# Side chains at an interface: a minibinder for a DUF4926 protein

The target, a DUF4926 domain-containing protein from Cyanobacteriota: MTQVSLFQWVELKHDVPNTPVKAGYQGVVLDYLNPTKTQKEPGYILEVFQDGETLDVVSVPISWVKPLSQIWGSTESASKQTA

The starting binder, 94 residues long: ETVIFFFLDRKNGLTITMIVDRDGDYATANLTITQIGTDDSRIVTLEDINLVDPLDRHEAVITFNDGSKFKLIVRVRFKDDGEIAAMVVVKRLN

Folding the sequences together gives this model.
């Protein structure tokens, strides 16, 4: 896995072509994409949110995202307990 | 295997307790959603969660006694280290 964890919030550095997703929009990481012959940079699948609603699900190179250390708007606090 | 998550949504004034009961690659999640400052709670059960499908996604809609209505988007998956991760995103509908 990469330095960004599953369901970690990230911010886009660039507009995503052919989508409504713009630089500064925020989403969560759903998956890591290995490099291919035609795309040498690894990528992320992201679910991008606007006002609590899914705007789009996009694939972007990992260099296009900035990890967020805290989540604004929709606040998450998680405690894990195994019964 | 049972895993418990707690979420606080300050914007919408909700607390959420999610109990995930795993059976192999699949799970059931039971969510208790409480409106902060009240004793009003709603229970949502999400079945057939696929912990190995990166695009598995569940939705629910709840309505509280005061008429407020929310949509929840829920994902639950295995991380690379084998632990379970969960997310909940809430949208106020009215």
């Amino acid at each position: 896995m990469t330095q960004v964890s599953l369901f970690q919030w990230v911010e886009l550095k660039h507009d995503v072509p052919n989508t409504p997703v713009k630089a500064g929009y925020q989403g969560v990481v759903l998956d890591y994409l290995n490099p291919t012959k035609t795309q040498k940079e690894p990528g992320y699948i992201l679910e991008v949110f606007q006002d609590g609603e899914t705007l789009d699900v996009v694939s972007v190179p990992i260099s296009w995202v900035k990890p967020l250390s805290q989540i604004w708007g929709s606040t998450e606090s998680a405690s894990k307990q195994t019964a | 295997e049972t895993v418990i998550f707690f979420f606080l949504d300050r914007k919408n004034g909700l607390t959420i307790t999610m109990i995930v009961d795993r059976d192999g690659d699949y799970a059931t999640a039971n969510l208790t959603i409480t409106q902060i400052g009240t004793d009003d709670s709603r229970i949502v059960t999400l079945e057939d969660i696929n912990l190995v499908d990166p695009l598995d996604r569940h939705e629910a809609v709840i309505t509280f006694n005061d008429g407020s209505k929310f949509k929840l988007i829920v994902r639950v998956r295995f991380k690379d280290d084998g632990e379970i991760a969960a997310m909940v995103v809430v949208k106020r509908l009215n």

The site combined a largely hydrophobic target surface (L6, F7, L30, F49), nearby acids (D31, E47, D51, E53) and a terminal strand around S77 to Q81. Binder strand 1 paired with that strand, while strands 6 and 7 covered the hydrophobic surface. All structures and binding effects here came from prediction, with none measured in a laboratory.

## Round 1: D9Y and K11Y

The short version for D9Y with K11Y: likely no change in predicted binding. Both positions had been nearly idle. Y9, on strand 1, now rested against target S74 and T75, and loop residue Y11 touched E76 and made a backbone hydrogen bond to it. Strand pairing also grew, yet the added contacts brought no predicted gain, and the starting design stayed.

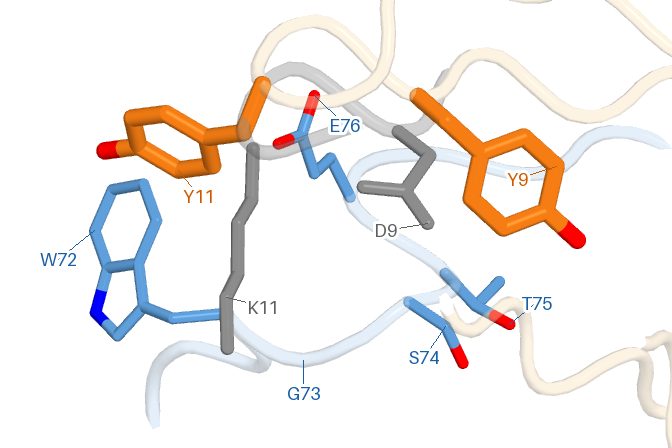
D9Y and K11Y near target S74, T75 and E76, with old side chains gray, new ones orange and target residues blue. Here and below, any dashes link polar atoms that lie close in one sampled model; the text follows the consensus of the predictions, so the two can differ.

## Round 2: R77V

Given R77V, the model expected diminished binding. On strand 6, arginine had lain against target L6 and F7 and hydrogen-bonded to the backbone of L30. Valine kept the hydrophobic contacts but has no side-chain donor, which probably explained the loss. R77 stayed.

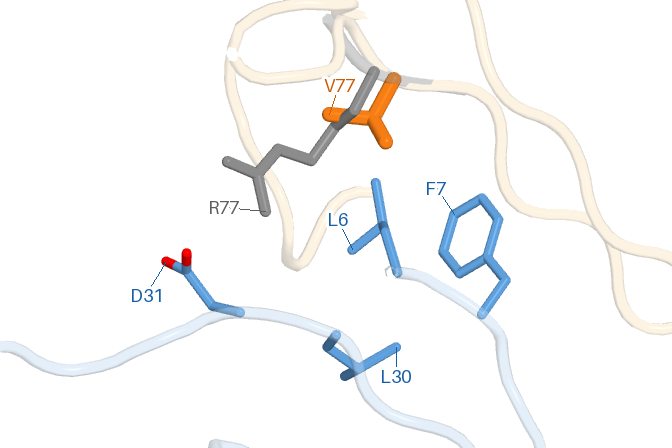
R77V beside target L6, F7 and L30.

## Round 3: F7S and V90A

The F7S, V90A variant was predicted to bind about as strongly as the current lead. Binder F7 had touched target E76 and paired with the S77 backbone; serine instead hydrogen-bonded to the G73 backbone. Position 90, on strand 7, only grazed target G52 either way, and binder K91 lost its bond to D51. The changes may have balanced, and neither swap was kept.

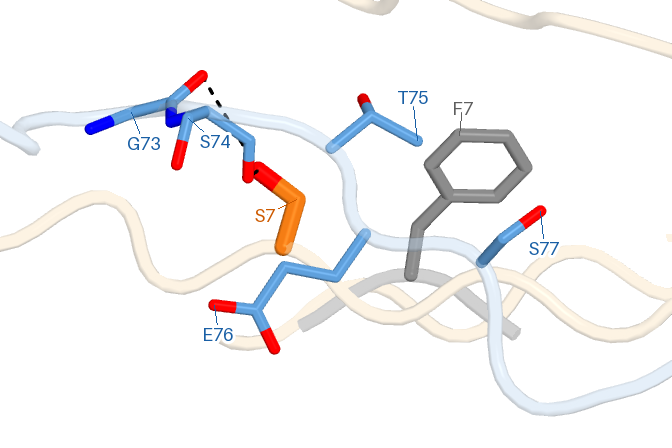
F7S along target G73 to S77.

## Round 4: L55I and R57A

For L55I with R57A, the predicted verdict was detrimental, and both were dropped. Loop residue R57 had formed a salt bridge with target E47 and a hydrogen bond with T54, neither of which alanine can make. Position 55 lost only faint contact with target L30 and I45. Arginine was the likelier cause, though the pairing left that unproven.

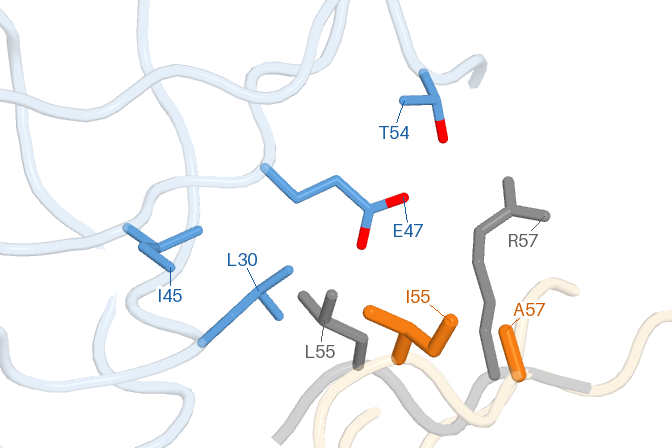
R57A and L55I near target L30, I45, E47 and T54.

## Round 5: V90I

Relative to the current lead, V90I was expected to bind about the same. Valine had skimmed target G52, whereas isoleucine touched S74 and made a backbone hydrogen bond to it. With alanine also tolerated, this position appeared to matter little. V90 remained.

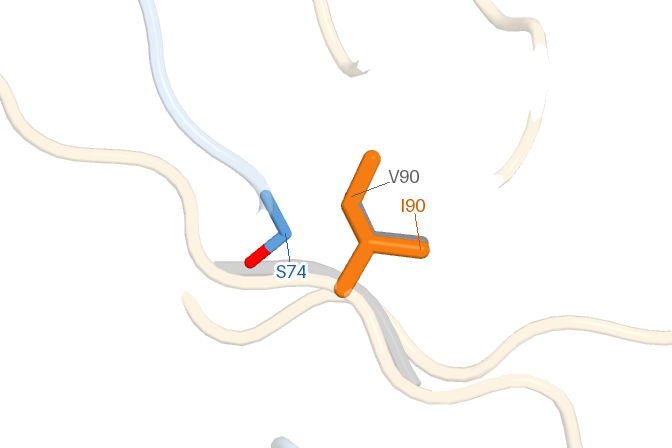
V90I next to target S74.

## Round 6: P54V

The short version for P54V: better predicted binding. The loop proline had rested on target D31; valine kept that contact and reached L30 too. Extra hydrophobic contact or a freer backbone may have helped. This variant became the current lead.

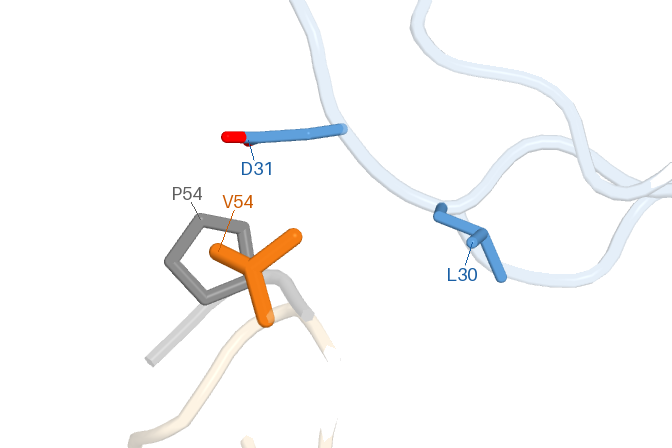
P54V against target L30 and D31.

## Round 7: A86T and M87I

Given A86T and M87I, the model expected greatly diminished binding. On strand 7, position 86 still grazed target F7 and position 87 still leaned on it, while binder K71 gained contact with E53. These contacts did not explain the drop. Both new residues branch at the beta carbon and may have fitted poorly; neither was kept.

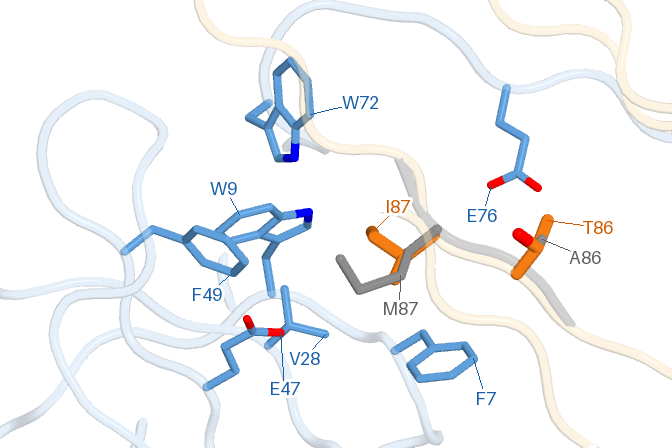
M87I and A86T near target F7, V28, F49 and W72.

## Round 8: F6N

The F6N variant was predicted to bind about as strongly as the current lead, which stayed. Binder F6 had only brushed target S77, A78 and S79, and asparagine brushed S79. Strands pair through their backbones, which may be why this ring was dispensable.

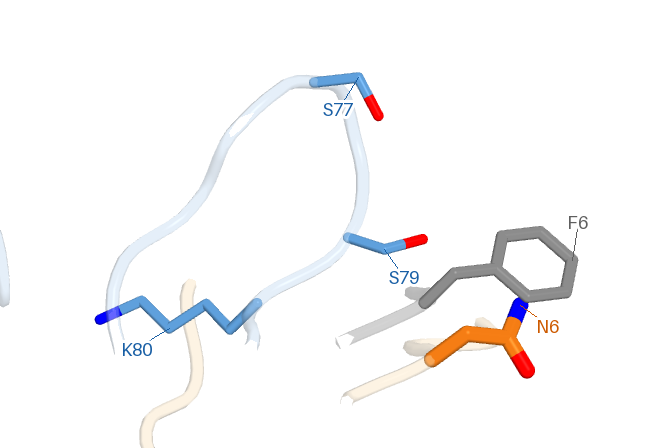
F6N beside target S77, S79 and K80.

## Round 9: I73T and K79D

For I73T with K79D, the predicted verdict was beneficial, and both entered the current lead. On strand 6, I73 had loosely bordered target E47, F49, G52 and T54; the smaller threonine settled against F49. Position 79 kept its contact with target L6 despite the charge reversal, and binder K11 gained a salt bridge to D51. Neither swap could be credited alone.

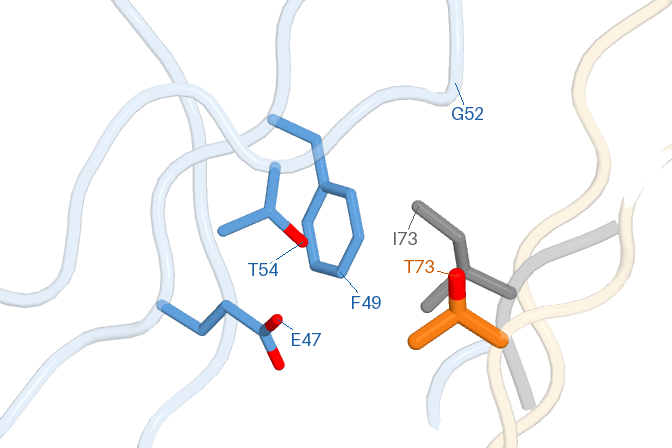
I73T among target E47, F49, G52 and T54.

## Round 10: R57H and R75L

Relative to the current lead, R57H with R75L was expected to bind far worse and was discarded. The model could not place this binder reliably. Both arginines had formed salt bridges with target E47, and R75, on strand 6, had also covered F7 and L30. Shorter, largely uncharged replacements plausibly left that acid without a partner.

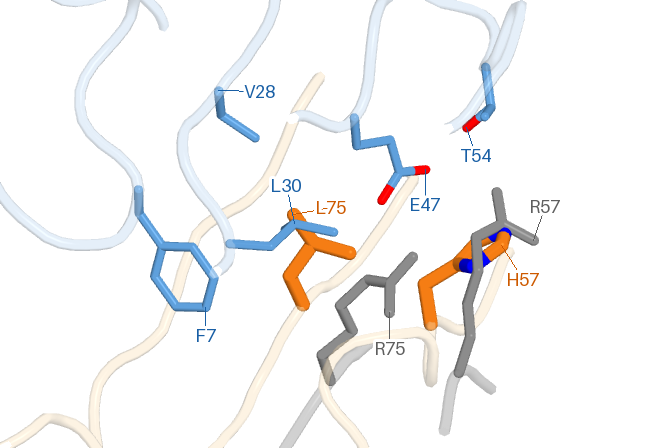
R75L and R57H with target F7, L30, E47 and T54.

## Round 11: R77K and V89A

The short version for R77K with V89A: much worse predicted binding. Lysine kept the charge and the contacts with target L6 and F7, but missed the L30 backbone bond. On strand 7, alanine still touched target W9 and F49 but lost G52, and binder K91 lost its bond to the D51 backbone. Either swap could have contributed, and neither was kept.

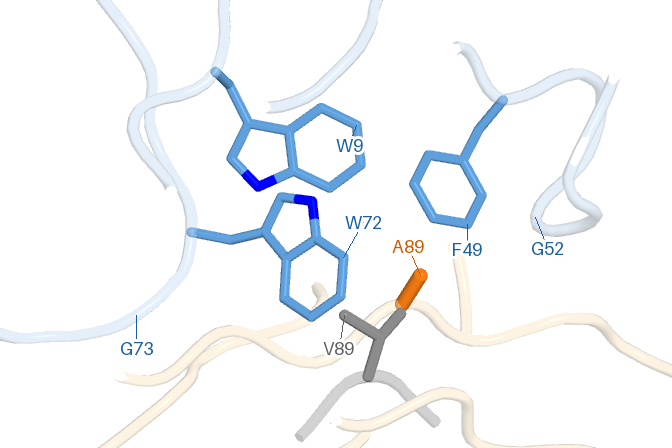
V89A near target W9, F49 and G52.

## Round 12: V3I and R57I

Given V3I and R57I, the model expected diminished binding, so the current lead stood. On strand 1, isoleucine touched target K80 as valine had. I57 merely grazed target E47, giving up the salt bridge and the T54 bond, and binder T73 slipped off F49. The missing arginine again looked responsible.

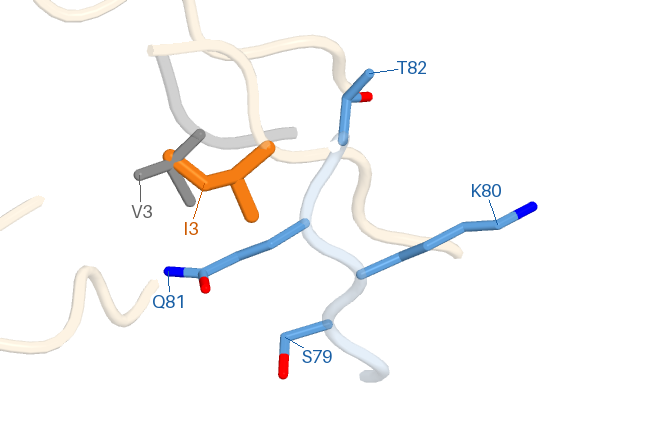
V3I along target S79 to T82.

## Round 13: F78L and A86G

The F78L, A86G variant was predicted to bind more strongly, and became the current lead. Position 78, on strand 6, hardly touched target L6 before or after. G86 grazed target W72 as well as F7. Binder M87 exchanged target F49 for W72, and V89 lost W9. The smaller residues may have let the surfaces resettle, though their effects were not separated.

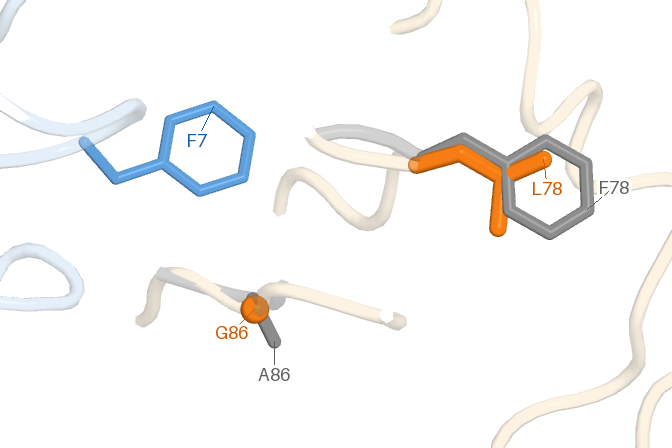
A86G and F78L near target F7.

## Round 14: R77W and E83R

For R77W with E83R, the predicted verdict was severely detrimental, and no dependable complex emerged. Tryptophan is bulky and probably could not reproduce arginine's reach to the target L30 backbone. On strand 7, E83 had lightly touched target K80, which arginine might repel. Both swaps were dropped.

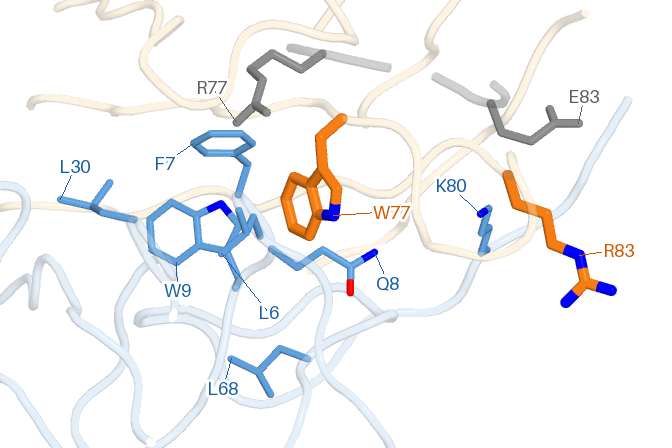
R77W and E83R with target L6, F7, L30 and K80.

## Round 15: V3A and R57A

Relative to the current lead, V3A with R57A was predicted to bind worse and was set aside. A3 loosened the contact with target K80, and A57 gave up E47 and T54. Hydrophobic contacts shifted, with gains at target L30, F49 and W9, while binder F5, R10 and T73 lost partners. Every variant lacking R57 had fared worse, although each carried another swap.

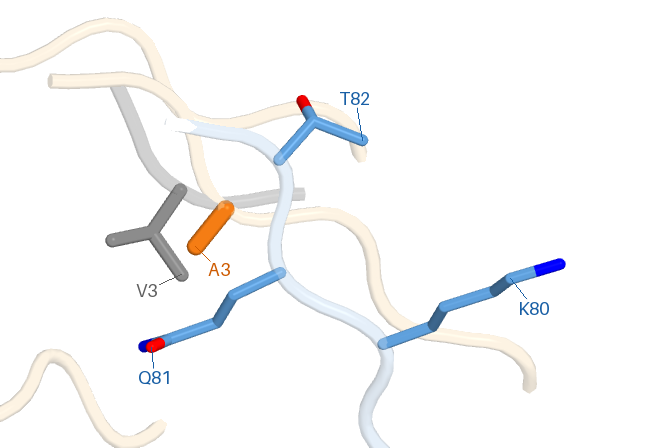
V3A beside target K80, Q81 and T82.

## Round 16: I84V and G86L

The short version for I84V with G86L: worse predicted binding, so neither was kept. On strand 7, position 84 lost its backbone hydrogen bond to target K80, and L86 grazed F7 but no longer W72. Binder M87 returned from W72 to F49 and V89 regained W9, while T73 and A85 lost contacts. Bulk at 86 may have undone the earlier resettling.

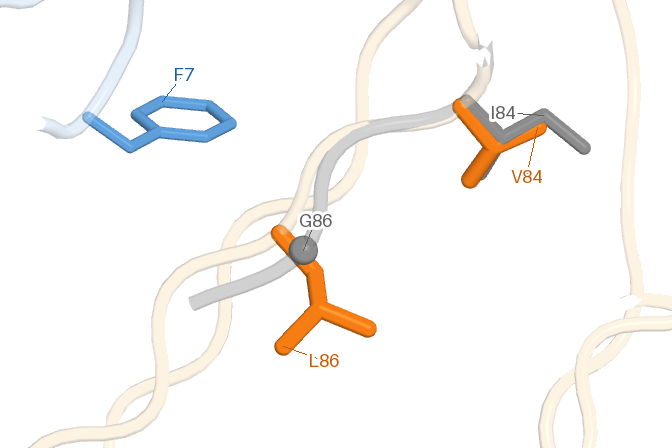
G86L and I84V near target F7, with the old binder overlaid on the new pose.

## What the target wants from a binder

The best design carried P54V, I73T, F78L, K79D and A86G, and was predicted to bind far better than the start, with a confidently modelled interface.

Its sequence: ETVIFFFLDRKNGLTITMIVDRDGDYATANLTITQIGTDDSRIVTLEDINLVDVLDRHEAVITFNDGSKFKLTVRVRLDDDGEIAGMVVVKRLN

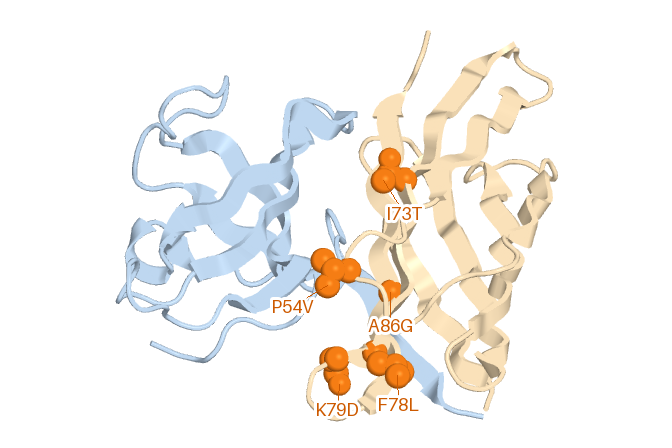
The final complex, with the target pale blue, the binder pale orange and side chains changed from the start as orange spheres.

The predictions favored arginine at binder positions 57 and 75, facing target E47, and at 77, where it combined hydrophobic contact with a bond to the L30 backbone. Only R77 was replaced on its own. Binder K11, K71 and K91 supplied further salt bridges to target D51 and E53.

Over the target's hydrophobic surface, the favored design placed V54 beside D31, T73 and V89 on F49, D79 on L6, and flexible M87 on F7, V28 and W72. Its strand 1 paired with the target's terminal strand, and tolerated polar residues at 6 and 7 when those were tried.

The predictions argued against removing the arginines and, less certainly, against enlarging position 86, branching 87 or shrinking 89. Extra contacts around target S74 to E76 alone brought no predicted benefit.